Mutations in a nanobody designed against Moraxella VirB7

The target is the type IV secretion system putative lipoprotein VirB7 from Moraxella.

Target sequence: MKKLIITASALIALAGCSEKTYTADYLLTDKAKRMEILEACKANKQSTENCTNANTAQAAINRNITAKKNELNHLKYKLLKRQQMNQQFQNSLFKEQGIAQEKELAEKVAKAELALENAKSQ

Starting nanobody (VHH), numbered sequentially along the chain: EVQLVESGGGLVQAGGSLGLSCSASGLTLGTSVTGWYRQAPGKQREFVARITSTGVTVYADTVKGRFTISRDNAKNTVYLQMNSLKPEDTAVYYCSSWQYVMPSYWGQGTLVTVSS

Predicted structure:
Amino acid sequence: MKKLIITASALIALAGCSEKTYTADYLLTDKAKRMEILEACKANKQSTENCTNANTAQAAINRNITAKKNELNHLKYKLLKRQQMNQQFQNSLFKEQGIAQEKELAEKVAKAELALENAKSQ
Amino acid sequence: EVQLVESGGGLVQAGGSLGLSCSASGLTLGTSVTGWYRQAPGKQREFVARITSTGVTVYADTVKGRFTISRDNAKNTVYLQMNSLKPEDTAVYYCSSWQYVMPSYWGQGTLVTVSS
């Protein structure tokens, strides 16, 4: 890099080459930009602030995926136990209540499955 | 290993009917919780119907009374009969199935288009 040429022409180039700073909150919503910044960070071609914000956003996404997996597995376990009880006690006086509880859990599992799939696609 | 394959999608007139199938290999649907989901262009995937391993069925309010989920254990297949179809039912329909301790498996989807 030639210092004298850079001083004269670089003042114009530097004014036109400012990197935009992206917040972590924005990068949560823009997967394409987040992945672009993370890749540039690996090549040391991105600002420290953008690298920090992109890593913060990705870590939050990863924690949310884990939380959705844990909630889904918890509800699946409850539904499995209810199914086993309903099958074991089919002639019970409380059969209709057991079926209603199984139905409610099946709905909760469906919502949790969607929440996990949406979290994975973010 | 596990594959879920949806079939039966196509173009149908509003008010018409269409039957979807979800066939499984590597997973026994008779002991699984299996369901149908759908995703319209530009929208998030939404729940349609579910059948549990004991045969209990659940439906989204938007399809209740029009759609019926059923299972044929001998054919290892889950069905979604869709009646009184509306343009709002236009979507890619996905089959999903799981057993406890296993992840949920998803098919590749089948397109249903309901013309007005």

All structures and outcomes here are computed, so a prediction rather than an experiment decides how each mutation fares.

Round 1. The CDR2 mutation T52Q scores far below the starting design, which is the first reference. Binder T52 hydrogen-bonds to target E102 and rests against it, whereas the glutamine variant cannot be placed on the target with confidence. Glutamine can also form hydrogen bonds, so its extra length is the likelier problem.

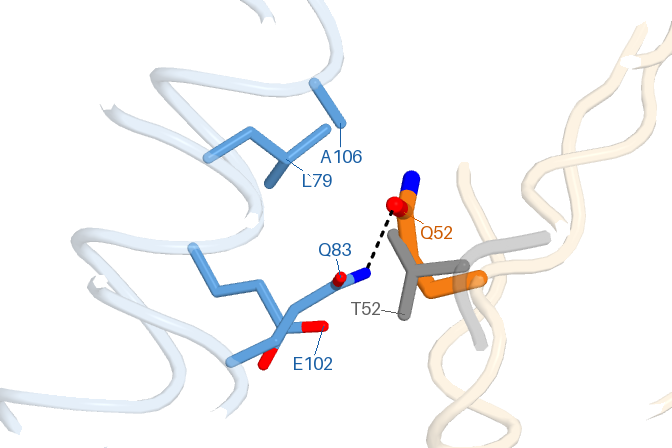
Binder mutation T52Q with target L79, Q83, E102 and A106, showing the old side chain in gray, the new one in orange and target residues in blue. Here and below, any dashes link polar atoms that lie close in one sampled model; a bond that most other predictions lack is treated as absent in the text.

Round 2. T52Y, at the same CDR2 position, also comes out far behind the reference. An aromatic ring replaces the threonine that bonds to target E102, and again no reliable binding mode emerges. The two results suggest a site with room for a small hydroxyl side chain and little more.

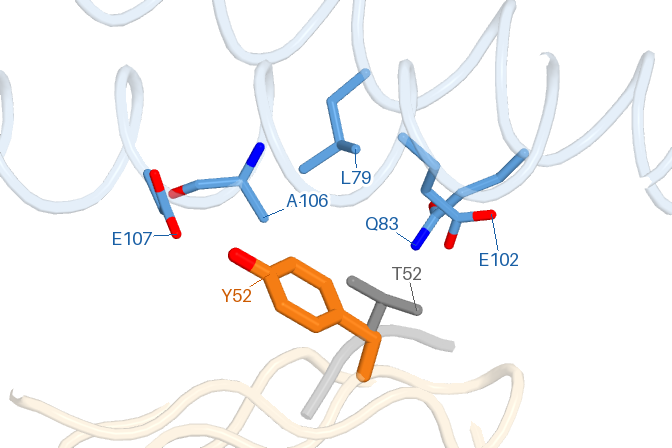
Binder mutation T52Y with target L79, Q83, E102, A106 and E107.

Round 3. With T54G in CDR2, the design is expected to be a weaker binder than the reference. Binder T54 lies against target Q83 and hydrogen-bonds to target E102, while glycine only grazes them. Binder V56 picks up a contact with target I99, apparently too little to make up for the missing side chain.

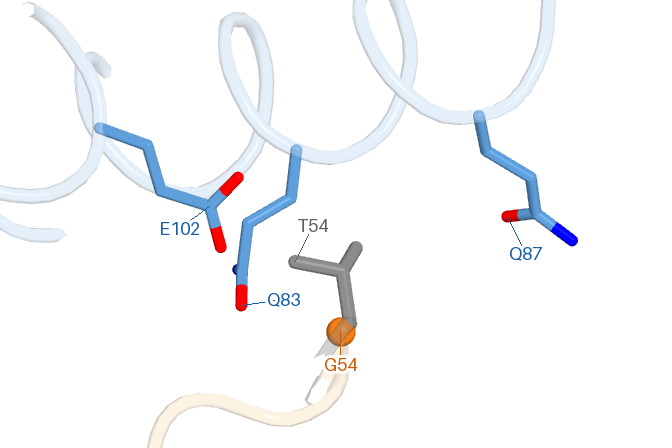
Binder mutation T54G with target Q83, Q87 and E102.

Round 4. S104W in CDR3 scores far below the reference. Binder S104 hydrogen-bonds to target K76 and E113, and with tryptophan the prediction finds no dependable arrangement of the complex. The large indole ring probably fits poorly between these two charged side chains.

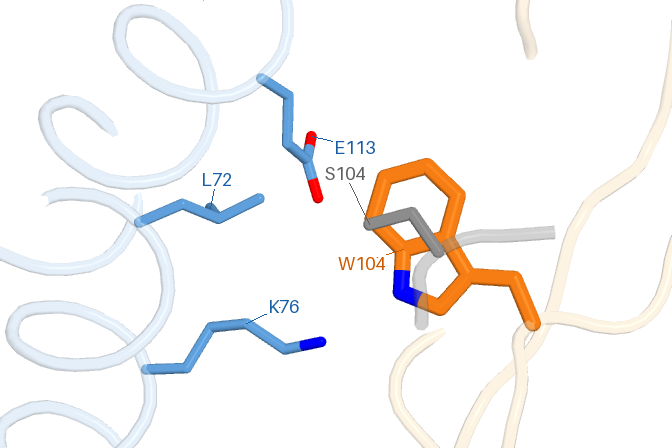
Binder mutation S104W with target L72, K76 and E113.

Round 5. V56Q in CDR2 comes out far behind in the prediction, leaving the starting design as the reference. Binder V56 sits against target E102 and K103, whose side chains have hydrocarbon stems that can suit a compact nonpolar partner. A longer, polar glutamine may spoil that fit, although its complex is too uncertain to show contacts.

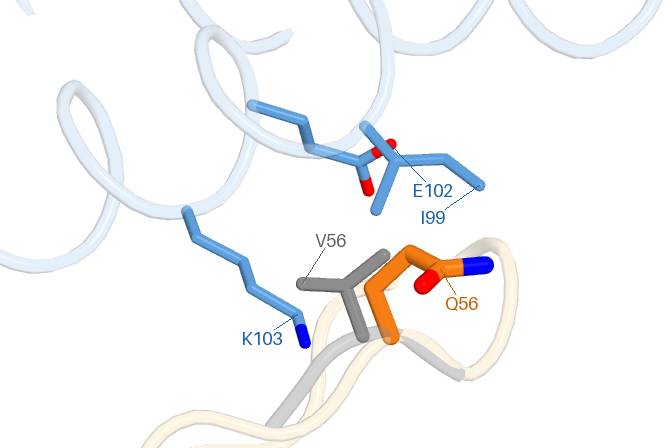
Binder mutation V56Q with target I99, E102 and K103.

Round 6. The paired CDR3 mutations W98F and S104D score above the reference, and both are carried forward. Binder W98 contacts target K76, L79 and V109 and hydrogen-bonds to E113; phenylalanine gives up that bond and lies against target K76 and L80. Binder D104 exchanges the serine's hydrogen bonds for a salt bridge to target K76, at the price of a negative charge near target E113. In the framework, binder R45 loses contact with target L114, and binder W106 with target E117. The new packing or the salt bridge may outweigh these losses, but neither mutation is tested alone.

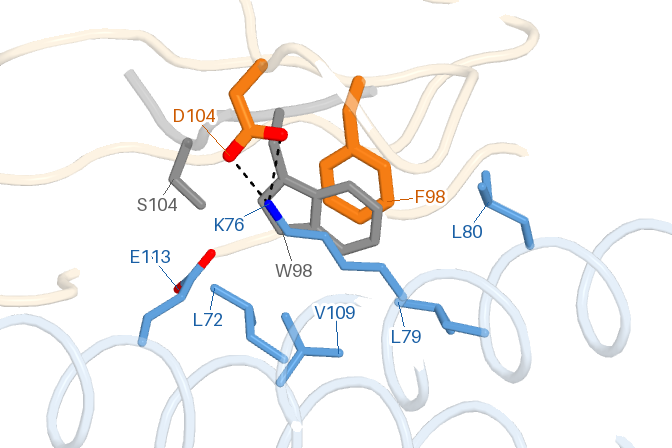
Binder mutations W98F and S104D with target L72, K76, L79, L80, V109 and E113.

Round 7. V101T in CDR3 scores about level with the reference and is not kept. Binder V101 rests on target N73 and Y77, whereas threonine makes no lasting contact. Elsewhere, binder Q44 gains a hydrogen bond to target N118, and binder Y100 meets target Y77 and bonds to the backbone of target L80. These gains may offset the lost packing.

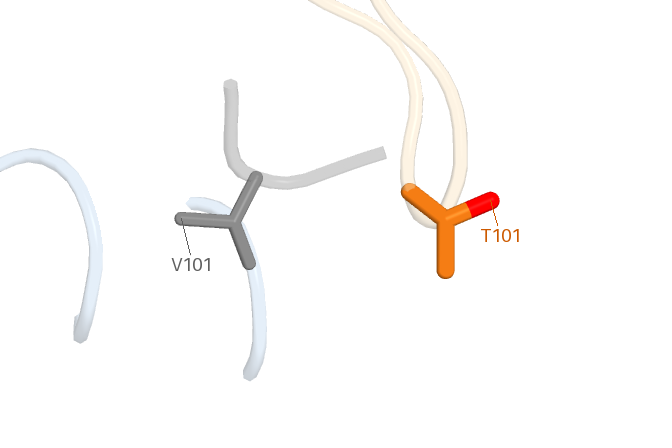
Binder mutation V101T, with the old binder laid onto the new pose and no target residue near enough to be drawn.

Round 8. S53H in CDR2 together with D104Q in CDR3 comes out far behind the reference. Binder H53 retains the backbone hydrogen bond to target Q83, but its side chain leans on that residue where serine forms a hydrogen bond. Binder Q104 reduces the salt bridge with target K76 to a neutral hydrogen bond, and binder Y100 gains contact with target L80. Either altered polar contact could contribute to the drop, and their effects cannot be separated.

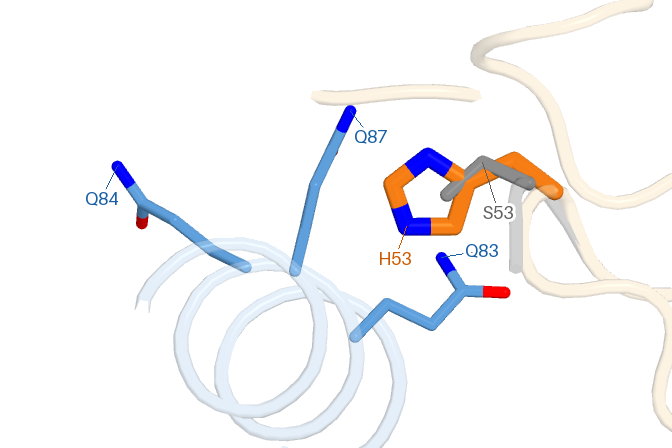
Binder mutation S53H with target Q83, Q84 and Q87.

Round 9. The design with M102E in CDR3 is expected to be a stronger binder and becomes the reference. Binder M102 only brushes target N73, while glutamate hydrogen-bonds to it and forms a salt bridge with target K69. Binder Q44 also gains a hydrogen bond to target N118. The benefit plausibly comes from replacing a little-used nonpolar side chain with one that complements a polar, positively charged patch.

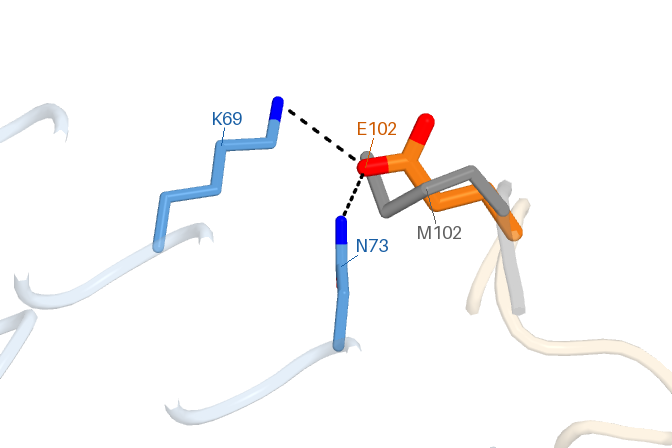
Binder mutation M102E with target K69 and N73.

Round 10. T57D in CDR2 comes out about even with the reference, which stays unchanged. Binder T57 hardly reaches target K103, and D57 forms a backbone hydrogen bond to it, while binder R50 loses its packing against target A106. The new carboxylate makes no salt bridge with the lysine, which may be why it brings no advantage.

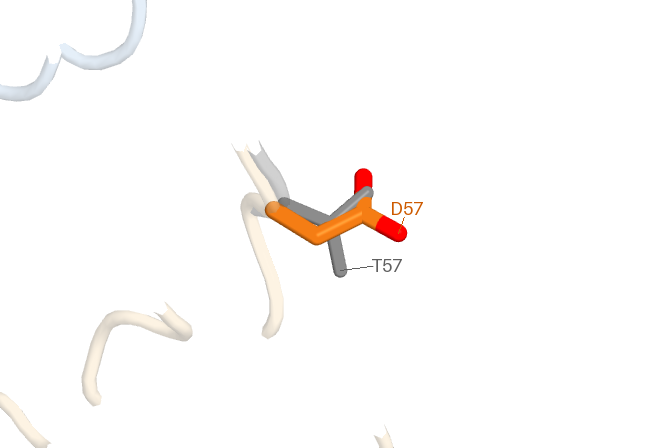
Binder mutation T57D, with no target residue close enough to be drawn.

Round 11. E102W in the binder's CDR3 scores below the reference. The salt bridge to target K69 and the hydrogen bond to target N73 disappear, and tryptophan finds no consistent partner. Binder V101 also loses its backbone bond to target K76, and binder R50 its packing against target A106, although binder Q44 gains a bond to target S121. This supports the inference that the site rewards charge and hydrogen bonding over nonpolar bulk.

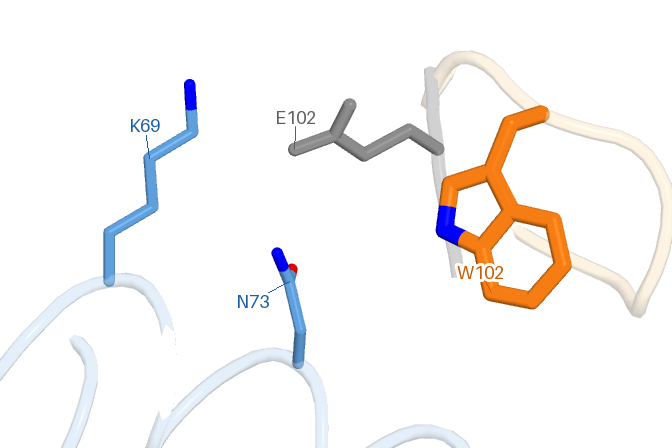
Binder mutation E102W with target K69 and N73.

Round 12. Combining V58K in CDR2 with Y100L in CDR3 puts the design far behind in the prediction. In the reference, binder V58 lies against target K103 and E107, and binder Y100 only skims target K76 and L80. The variant has no trustworthy placement, so its contacts cannot explain the result. Repulsion between the new lysine and target K103 is possible, as is a change in CDR3 shape without the tyrosine.

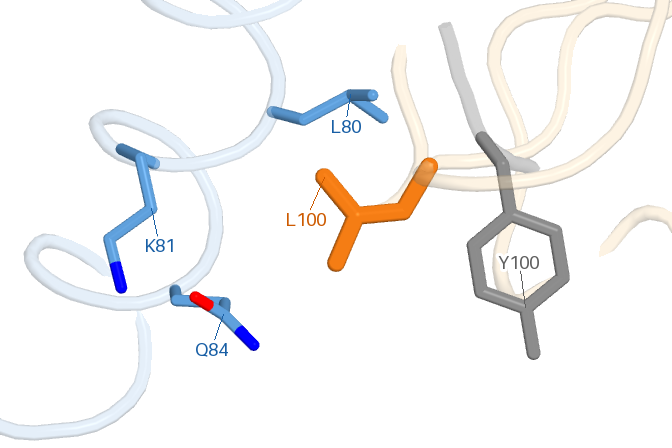
Binder mutation Y100L, with the variant laid onto the earlier design's pose beside target L80, K81 and Q84.

Round 13. R50L in CDR2 comes out ahead and is carried into the new reference. Binder R50 forms a salt bridge with target E113, rests on target A106 and bonds to its backbone, whereas leucine makes only marginal contact with target A106 and A110. The framework contacts shift: binder Y37 and R45 now press against target L114, and binder Q44 trades its hydrogen bond with target N118 for packing. Binder Y37 loses its bond to target E113, and binder V56 its contact with target I99. Leucine's own contacts do not explain the gain; removing the long arginine may let the framework settle more favorably.

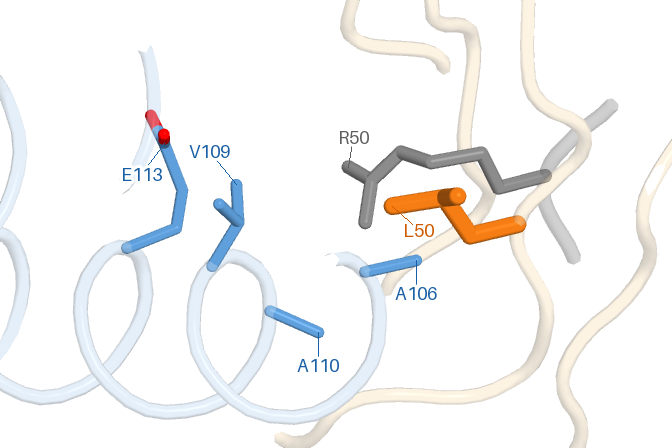
Binder mutation R50L with target A106, V109, A110 and E113.

Round 14. With V56R in CDR2, the design is expected to be a much weaker binder than the reference. Arginine touches target I99 and E102, giving up the valine's contact with target K103. Binder T54 no longer packs against target E102, nor binder E102 against target N73, and binder V101 loses its backbone bond to target K76. Binder Q44 does regain its bond to target N118. As with V56Q, a long polar side chain seems unable to stand in for compact valine.

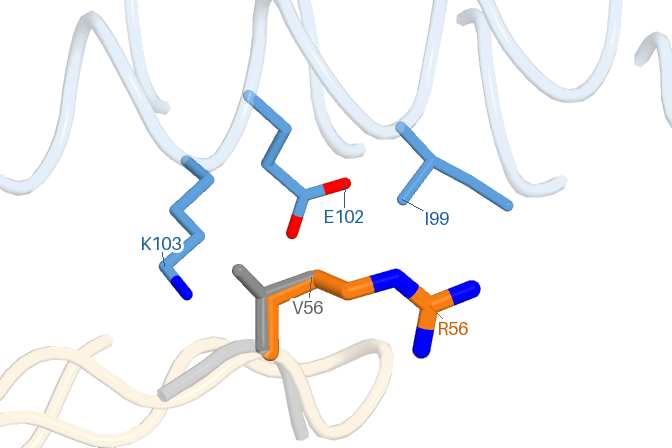
Binder mutation V56R with target I99, E102 and K103.

Round 15. D104H in CDR3 scores about the same as the reference and is not adopted. Histidine hydrogen-bonds to and rests against both target K76 and E113, replacing the aspartate's salt bridge with the former and its likely repulsion from the latter. Binder Y37 and S96 gain bonds to target E113, while binder E102 loses packing against target N73. The salt bridge thus appears replaceable by a side chain that engages both charged neighbors.

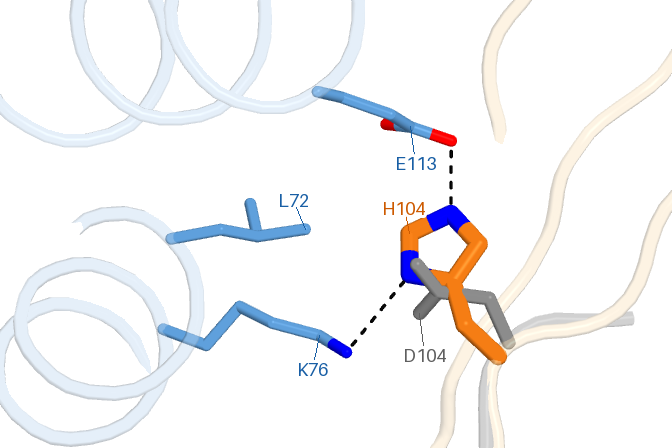
Binder mutation D104H with target L72, K76 and E113.

Round 16. L50Y in CDR2 with D104I in CDR3 scores below the reference. Binder Y50 lies against target V109 and A110, making fuller contact than leucine, while binder I104 touches target K76 but cannot pair with its charge. Binder R45 loses its contact with target L114 and its salt bridge to target E117, and binder W106 also parts from that glutamate. Binder Q44 gains a bond to target N118. The tyrosine may displace the framework, or isoleucine may be a poor match for charged neighbors; the pair does not show which.

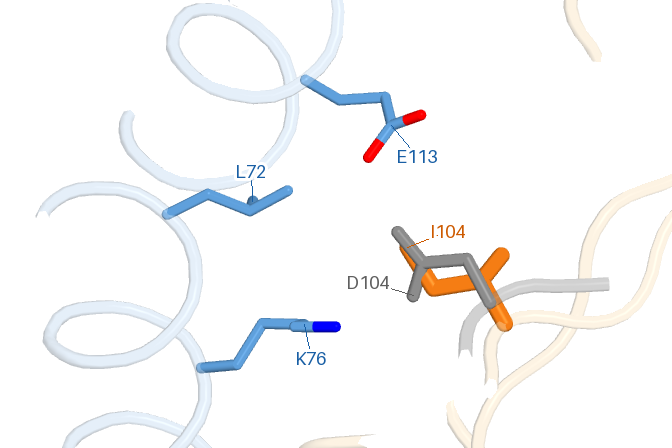
Binder mutation D104I with target L72, K76 and E113.

The best design is the reference from round 13, which carries R50L, W98F, M102E and S104D. It scores far above the starting design, and its interface is predicted with confidence.

Final sequence: EVQLVESGGGLVQAGGSLGLSCSASGLTLGTSVTGWYRQAPGKQREFVALITSTGVTVYADTVKGRFTISRDNAKNTVYLQMNSLKPEDTAVYYCSSFQYVEPDYWGQGTLVTVSS

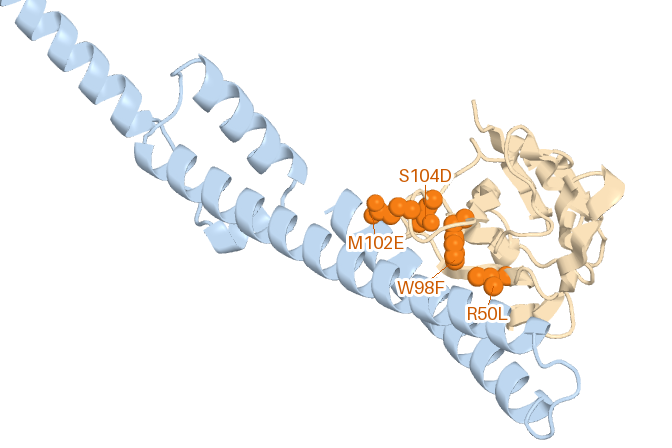
The whole final complex, with the target in pale blue, the binder in pale orange and the side chains that differ from the start as orange spheres.

On this helical target, the predictions favor a CDR2 with compact side chains. Small hydroxyl residues at binder positions 52 to 54 hydrogen-bond to target Q83 and E102, and valines at 56 and 58 lie along target E102, K103 and E107. Larger residues at 52, glycine at 54 and long polar residues at 56 are disfavored. Histidine at 53 and lysine at 58 are suspect, though tested only in pairs.

In CDR3, the predictions favor glutamate over methionine or tryptophan at binder position 102, facing target K69 and N73. Position 104 suits a polar partner for target K76, either aspartate or histidine, while tryptophan is strongly disfavored. Binder F98, introduced together with D104, supplies aromatic packing against target K76, L80 and V109. At binder position 50, leucine is preferred to arginine despite the lost salt bridge. The favored design completes its interface with binder V33 against target L79, and with framework residues Y37, Q44, R45, F47 and W106 along the target helix from A110 to N118.